User: The target is UPF0102 protein J421_3528 from Gemmatimonadota.

Target sequence: MTDVRQGTGALGERVAARWLLRHGWTIVAHRFRSGHRDLDLVARRGADVAFVEVKARRGLGFGDPVEAVGWRKRRELVRSAWVWIDRCGRPGEAYRFDVIGVLLTRSGARIRHVEHAFDVPARC

Starting nanobody, numbered sequentially: QVQLVETGGGLVQPGGSLRLSCTASGFISDNDVLTWYRQAPGKQRELVAVIFADDDSTNYTDSVRGRFTISRDNTKNMVYLQMNSLKPEDTAVYYCNVLLLDSWGQGTQVTVSS

All structures and binding outcomes here are computed, not measured.

The binder's F52, in CDR2, packs against target R18, L21 and R22. How does F52L stack up against the starting template?

Reply: Behind it in predicted binding, with no reliable pose. Leucine probably covers this helical patch less well than a broad aromatic ring.

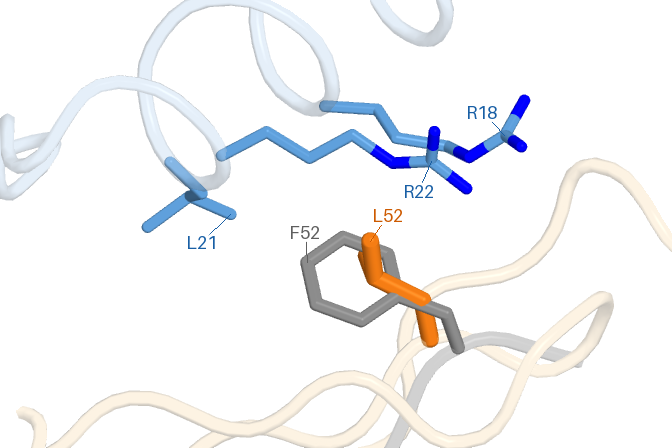
F52L beside target R18, L21 and R22, with the old side chain gray, the new one orange and target residues blue. Each close-up shows one of several predicted models, with close polar atoms joined by dashes; the discussion ignores those that don't recur across predictions.

User: CDR2's S57 hydrogen-bonds to target R22. Does S57K enhance predicted binding?

Reply: Yes, and this mutant becomes the template. The lysine only grazes R22, while binder V50 gains packing against target L21. That packing may outweigh bringing two positive charges together.

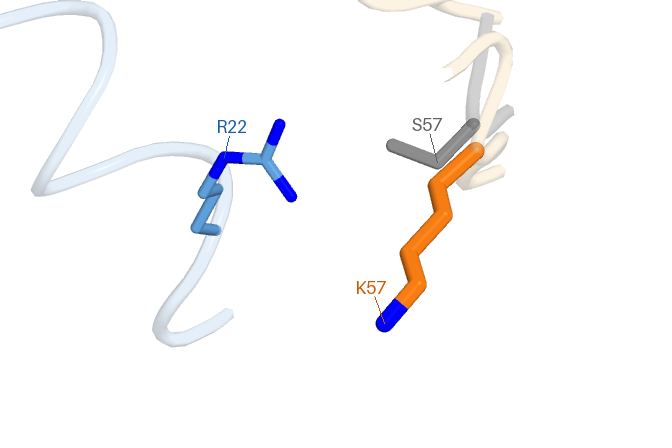
S57K beside target R22.

User: CDR1's N31 brushes target R18, and CDR2's D55 forms a salt bridge with target R22. Does N31Y with D55F sacrifice predicted strength?

Reply: Yes, a great deal, and no dependable pose emerges. Removing the acid is a plausible cause, but the two replacements cannot be separated.

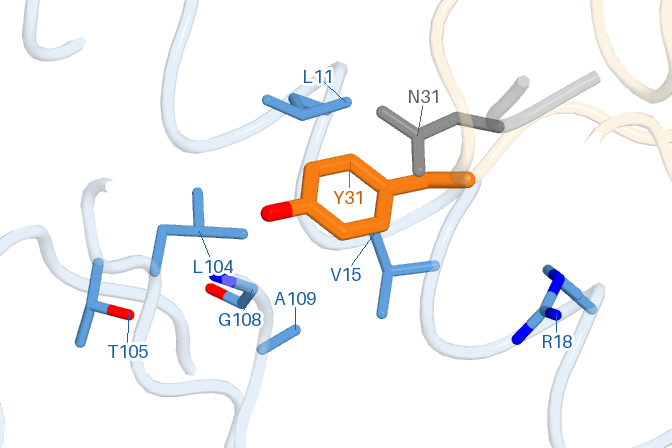
N31Y with target L11, V15, R18, L104, T105, G108 and A109.

User: CDR1's D30 grazes target R18. Is D30R better, worse or the same as the template?

Reply: About the same in the predictions, so the template stays. The arginine makes no lasting target contact, suggesting this position contributes little here.

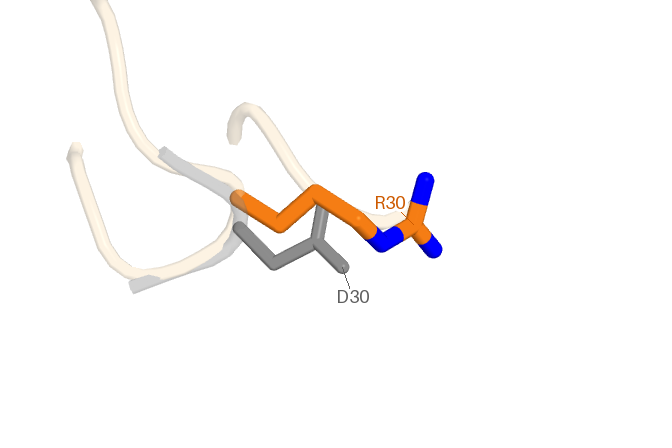
D30R, with no target residue near enough to draw.

User: CDR2's N59 lightly touches target L21, and CDR3's L99 packs against target A17 and L21. Assess whether N59F with L99Y damages binding.

Reply: It does; predicted binding suffers badly, and the pose is uncertain. The larger rings may crowd the area around L21, though either could be responsible.

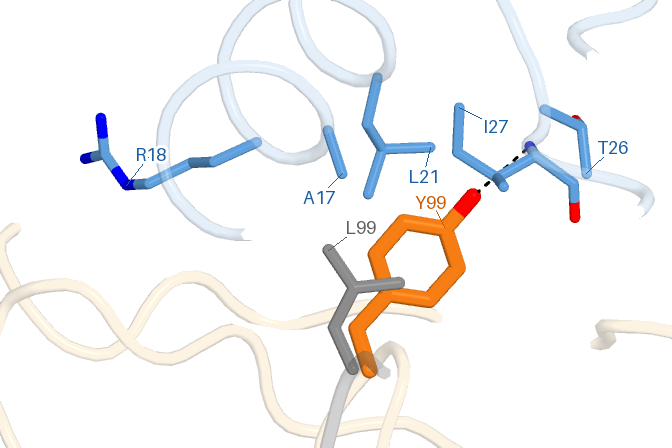
L99Y with target A17, R18, L21, T26 and I27.

User: Should I expect D55N with N59S, at the binder positions that bridge to target R22 and brush target L21, to leave binding intact or change it?

Reply: Expect a change for the worse. N55 only skims R22, and S59 has no steady contact. Neutral asparagine cannot form the salt bridge, which may explain the loss, although the shorter serine could contribute.

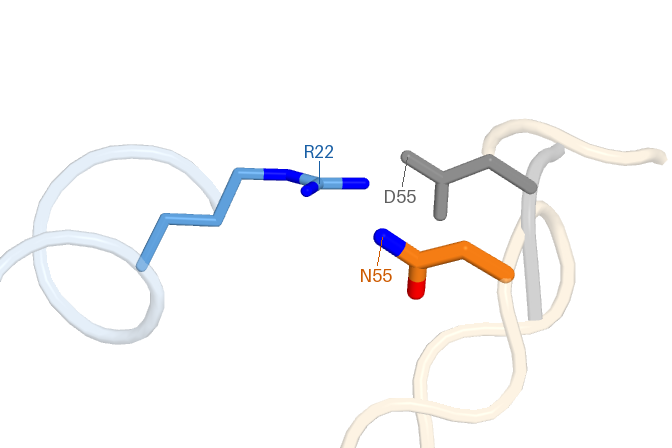
D55N beside target R22.

User: CDR2's D54 forms salt bridges with target R18 and R22. How does D54Y compare with the template?

Reply: Far behind in predicted binding, with no trustworthy pose. A bulky, neutral ring is probably a poor substitute for an acid between positively charged arginines.

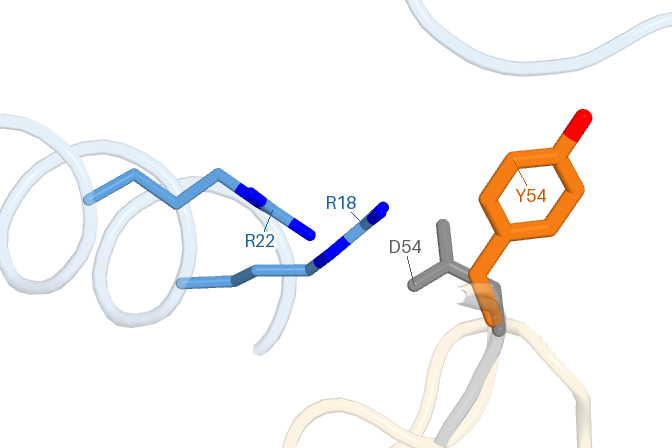
D54Y beside target R18 and R22.

User: Binder N31 and K57 lightly touch target R18 and R22, respectively. Does N31Q with K57E enhance binding?

Reply: No, predicted binding falls and the pose is unresolved. Glutamate near an arginine looks attractive, so simple charge matching does not explain this, and neither replacement is isolated.

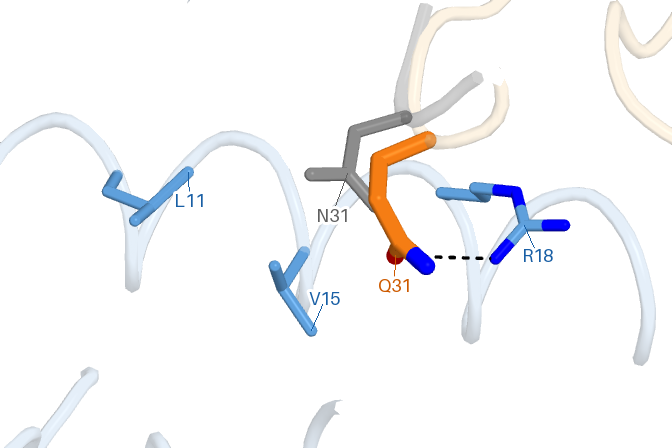
N31Q with target L11, V15 and R18.

User: CDR2's D56 has no lasting target contact. Does D56G sacrifice strength?

Reply: No, predicted strength improves, and D56G joins S57K in the template. Glycine makes no steady contact either, and binder L100 loses its packing against target L41. The contacts don't explain the gain; perhaps glycine eases the turn beside the binder's D54 and D55.

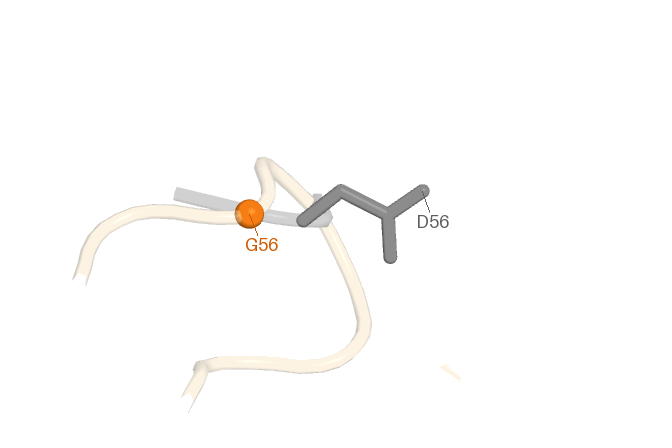
D56G, with no target residue within drawing range.

User: Binder D30 still grazes target R18. On this template, is D30R better, worse or the same?

Reply: Worse, as modelled. The arginine also grazes R18, so repulsion may matter now, whereas it stayed clear on the earlier template.

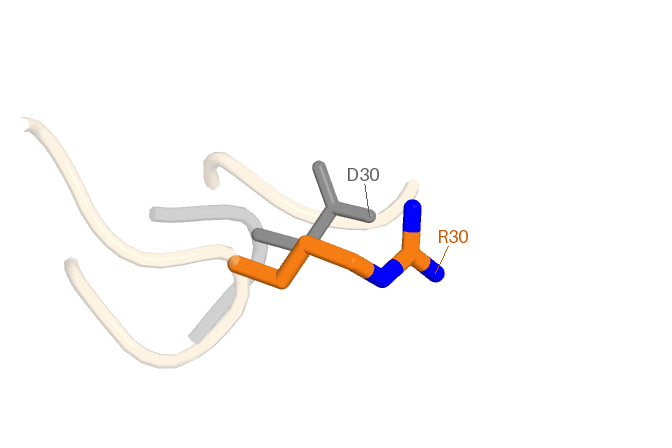
D30R, with no target residue close enough to show.

User: Binder N31 has only a glancing contact with target R18. Assess whether N31F damages binding.

Reply: It does; predicted binding suffers. The ring packs against target V15, G108 and A109, and binder L100 regains target L41, but binder N59 loses a hydrogen bond to the backbone of target L21. The added packing apparently fails to compensate.

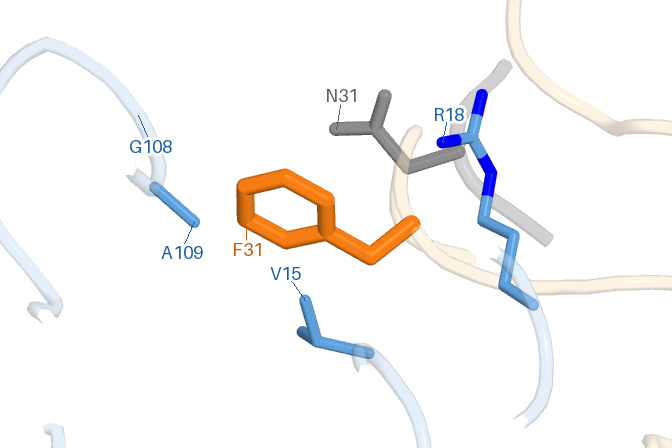
N31F with target V15, R18, G108 and A109.

User: CDR3's L101 makes no steady target contact. Should I expect L101G to leave binding intact or change it?

Reply: Expect it to stay roughly intact, and the template is unchanged. Glycine also stays clear of the target, so the leucine seems dispensable in this pose.

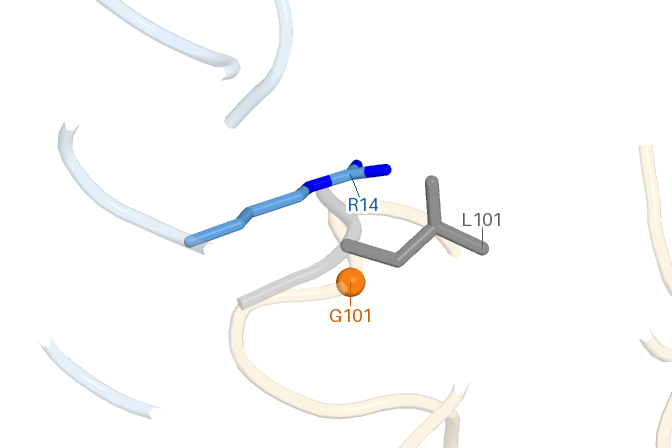
L101G near target R14.

User: CDR1's V33 packs against target R18, and binder F52 against target R18, L21 and R22. How does V33F with F52Y stack up?

Reply: Far behind the template in predicted binding, without a convincing pose. Both add bulk near R18 and may overfill a snug site, though their separate effects are unknown.

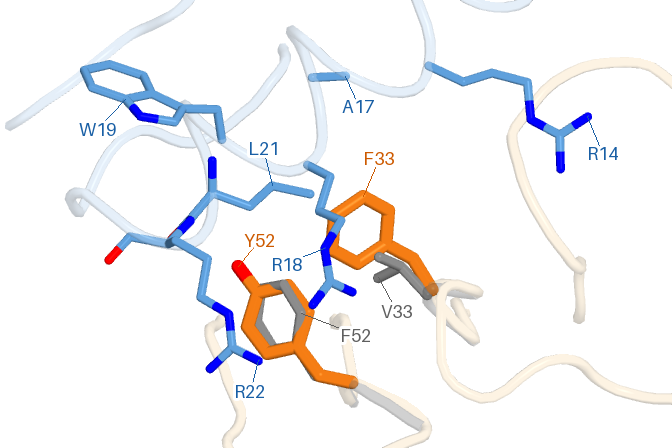
F52Y and V33F laid onto the earlier design's pose, with target R14, A17, R18, W19, L21 and R22.

User: Binder N31 brushes target R18, while binder L101 has no steady contact. Does N31F combined with L101G enhance binding?

Reply: Yes, predicted binding improves, and both enter the template. The pose shifts: F31 packs against target R18 and makes a backbone hydrogen bond to it, while G101 grazes target Q6. Binder K57 trades its like-charge encounter with target R22 for a hydrogen bond to that residue's backbone. Framework D62 forms a salt bridge with target R90, and binder L99 moves from target A17 and L21 to R14.

Neither replacement helps alone, so the gain appears cooperative. Glycine may let CDR3 settle into a pose that suits the ring.

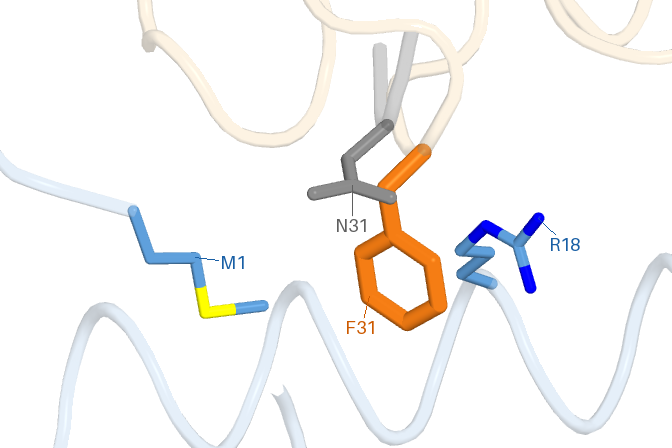
N31F with target M1 and R18.

User: CDR2's A53 has no persistent target contact. Does A53V sacrifice strength?

Reply: Yes, predicted strength drops. Valine makes no steady contact either, but the pose shifts. Binder F31 loses its hydrogen bond to target R18 and packs against target V15, G108 and A109. Binder V50 leaves target L21, and K57 loses its bond to target R22. The branched side chain may distort the loop.

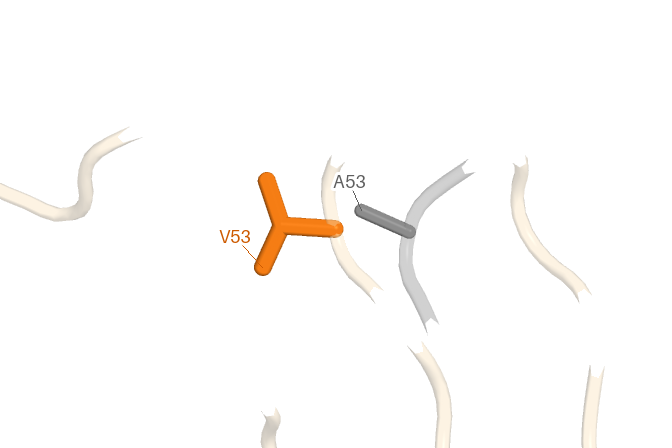
A53V, with no target residue near enough to draw.

User: Binder G101 just reaches target Q6. Is G101S better, worse or the same?

Reply: Much worse, by prediction. Serine has no steady contact, and the pose shifts. Binder L99 returns from target R14 to A17 and L21, binder K57 swaps its backbone bond for charge repulsion with target R22, and binder D62 loses target R90. The template's pose probably depends on glycine's flexibility or small size.

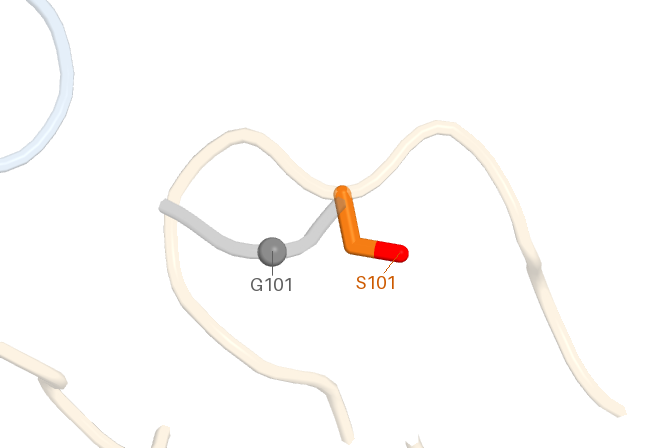
G101S, with the old binder laid onto the new pose and no target residue in drawing range.

User: Binder D54 pairs with target R18 and R22. Assess whether D54E damages binding.

Reply: It doesn't; predicted binding is about stable, and the template keeps aspartate. Glutamate retains the salt bridge to R18 but not to R22. Alongside D54Y, this suggests that charge matters more than exact length.

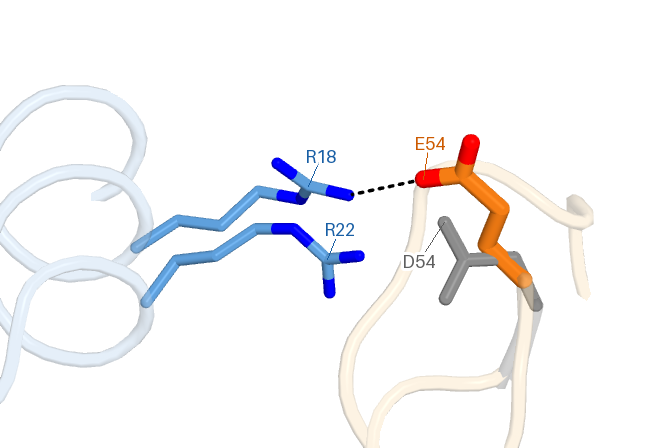
D54E beside target R18 and R22.

User: CDR3's D102 packs against target R14 and forms a salt bridge with it. Should I expect D102H to leave binding intact or change it?

Reply: Expect a change for the worse. Histidine makes no lasting contact, and the pose shifts. Binder F31 gains target V15, binder L99 returns to target A17 and L21, and binder F31, K57 and N59 lose hydrogen bonds. The salt bridge likely helps anchor the whole arrangement.

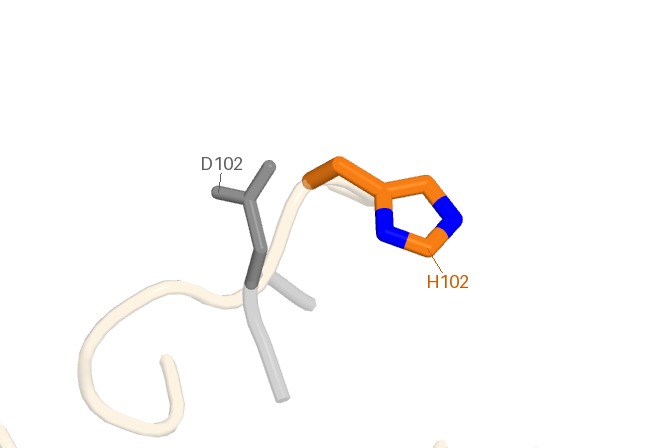
D102H, with the old binder laid onto the new pose and no target residue close enough to show.

User: Which design comes out best overall?

Reply: The one carrying N31F, D56G, S57K and L101G. It is predicted to bind far better than the start, with a confidently modelled interface.

Final sequence: QVQLVETGGGLVQPGGSLRLSCTASGFISDFDVLTWYRQAPGKQRELVAVIFADDGKTNYTDSVRGRFTISRDNTKNMVYLQMNSLKPEDTAVYYCNVLLGDSWGQGTQVTVSS

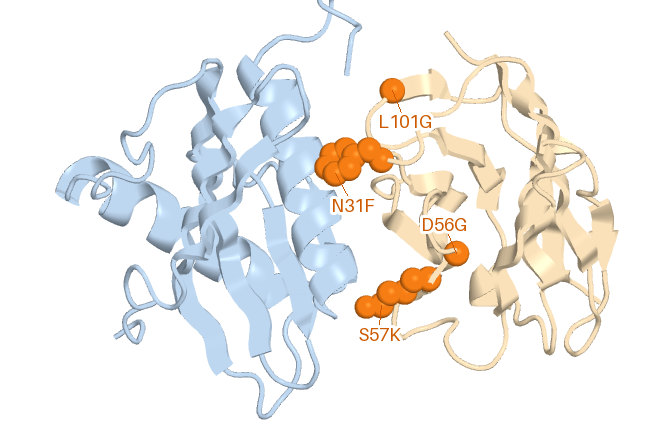
The whole final complex, with the target pale blue, the binder pale orange and side chains that differ from the start as orange spheres.

User: What does this target want from a binder?

Reply: The predictions favor acids and closely fitted nonpolar groups along the target helix bearing R14, R18, L21 and R22. Binder position 54 suits either acid, facing R18, while D55 pairs with R22, D102 with R14, and D62 with R90 in a target loop.

For packing, they favor binder F52 across target R18, L21 and R22, supported by V33 on R18, L47 and V50 on L21, L99 on R14 and R18, and L100 on R14 and V15. Binder K57 and N59 add hydrogen bonds to the target backbone. Glycine is favored at binder positions 56 and 101, and F31 helps only alongside G101.

The predictions argue against removing the acids at binder positions 54, 55 or 102, shrinking F52, placing arginine at 30, or enlarging A53 or G101. Paired aromatic replacements also fare poorly at 31 and 55, 33 and 52, and 59 and 99, although the individual culprits remain uncertain.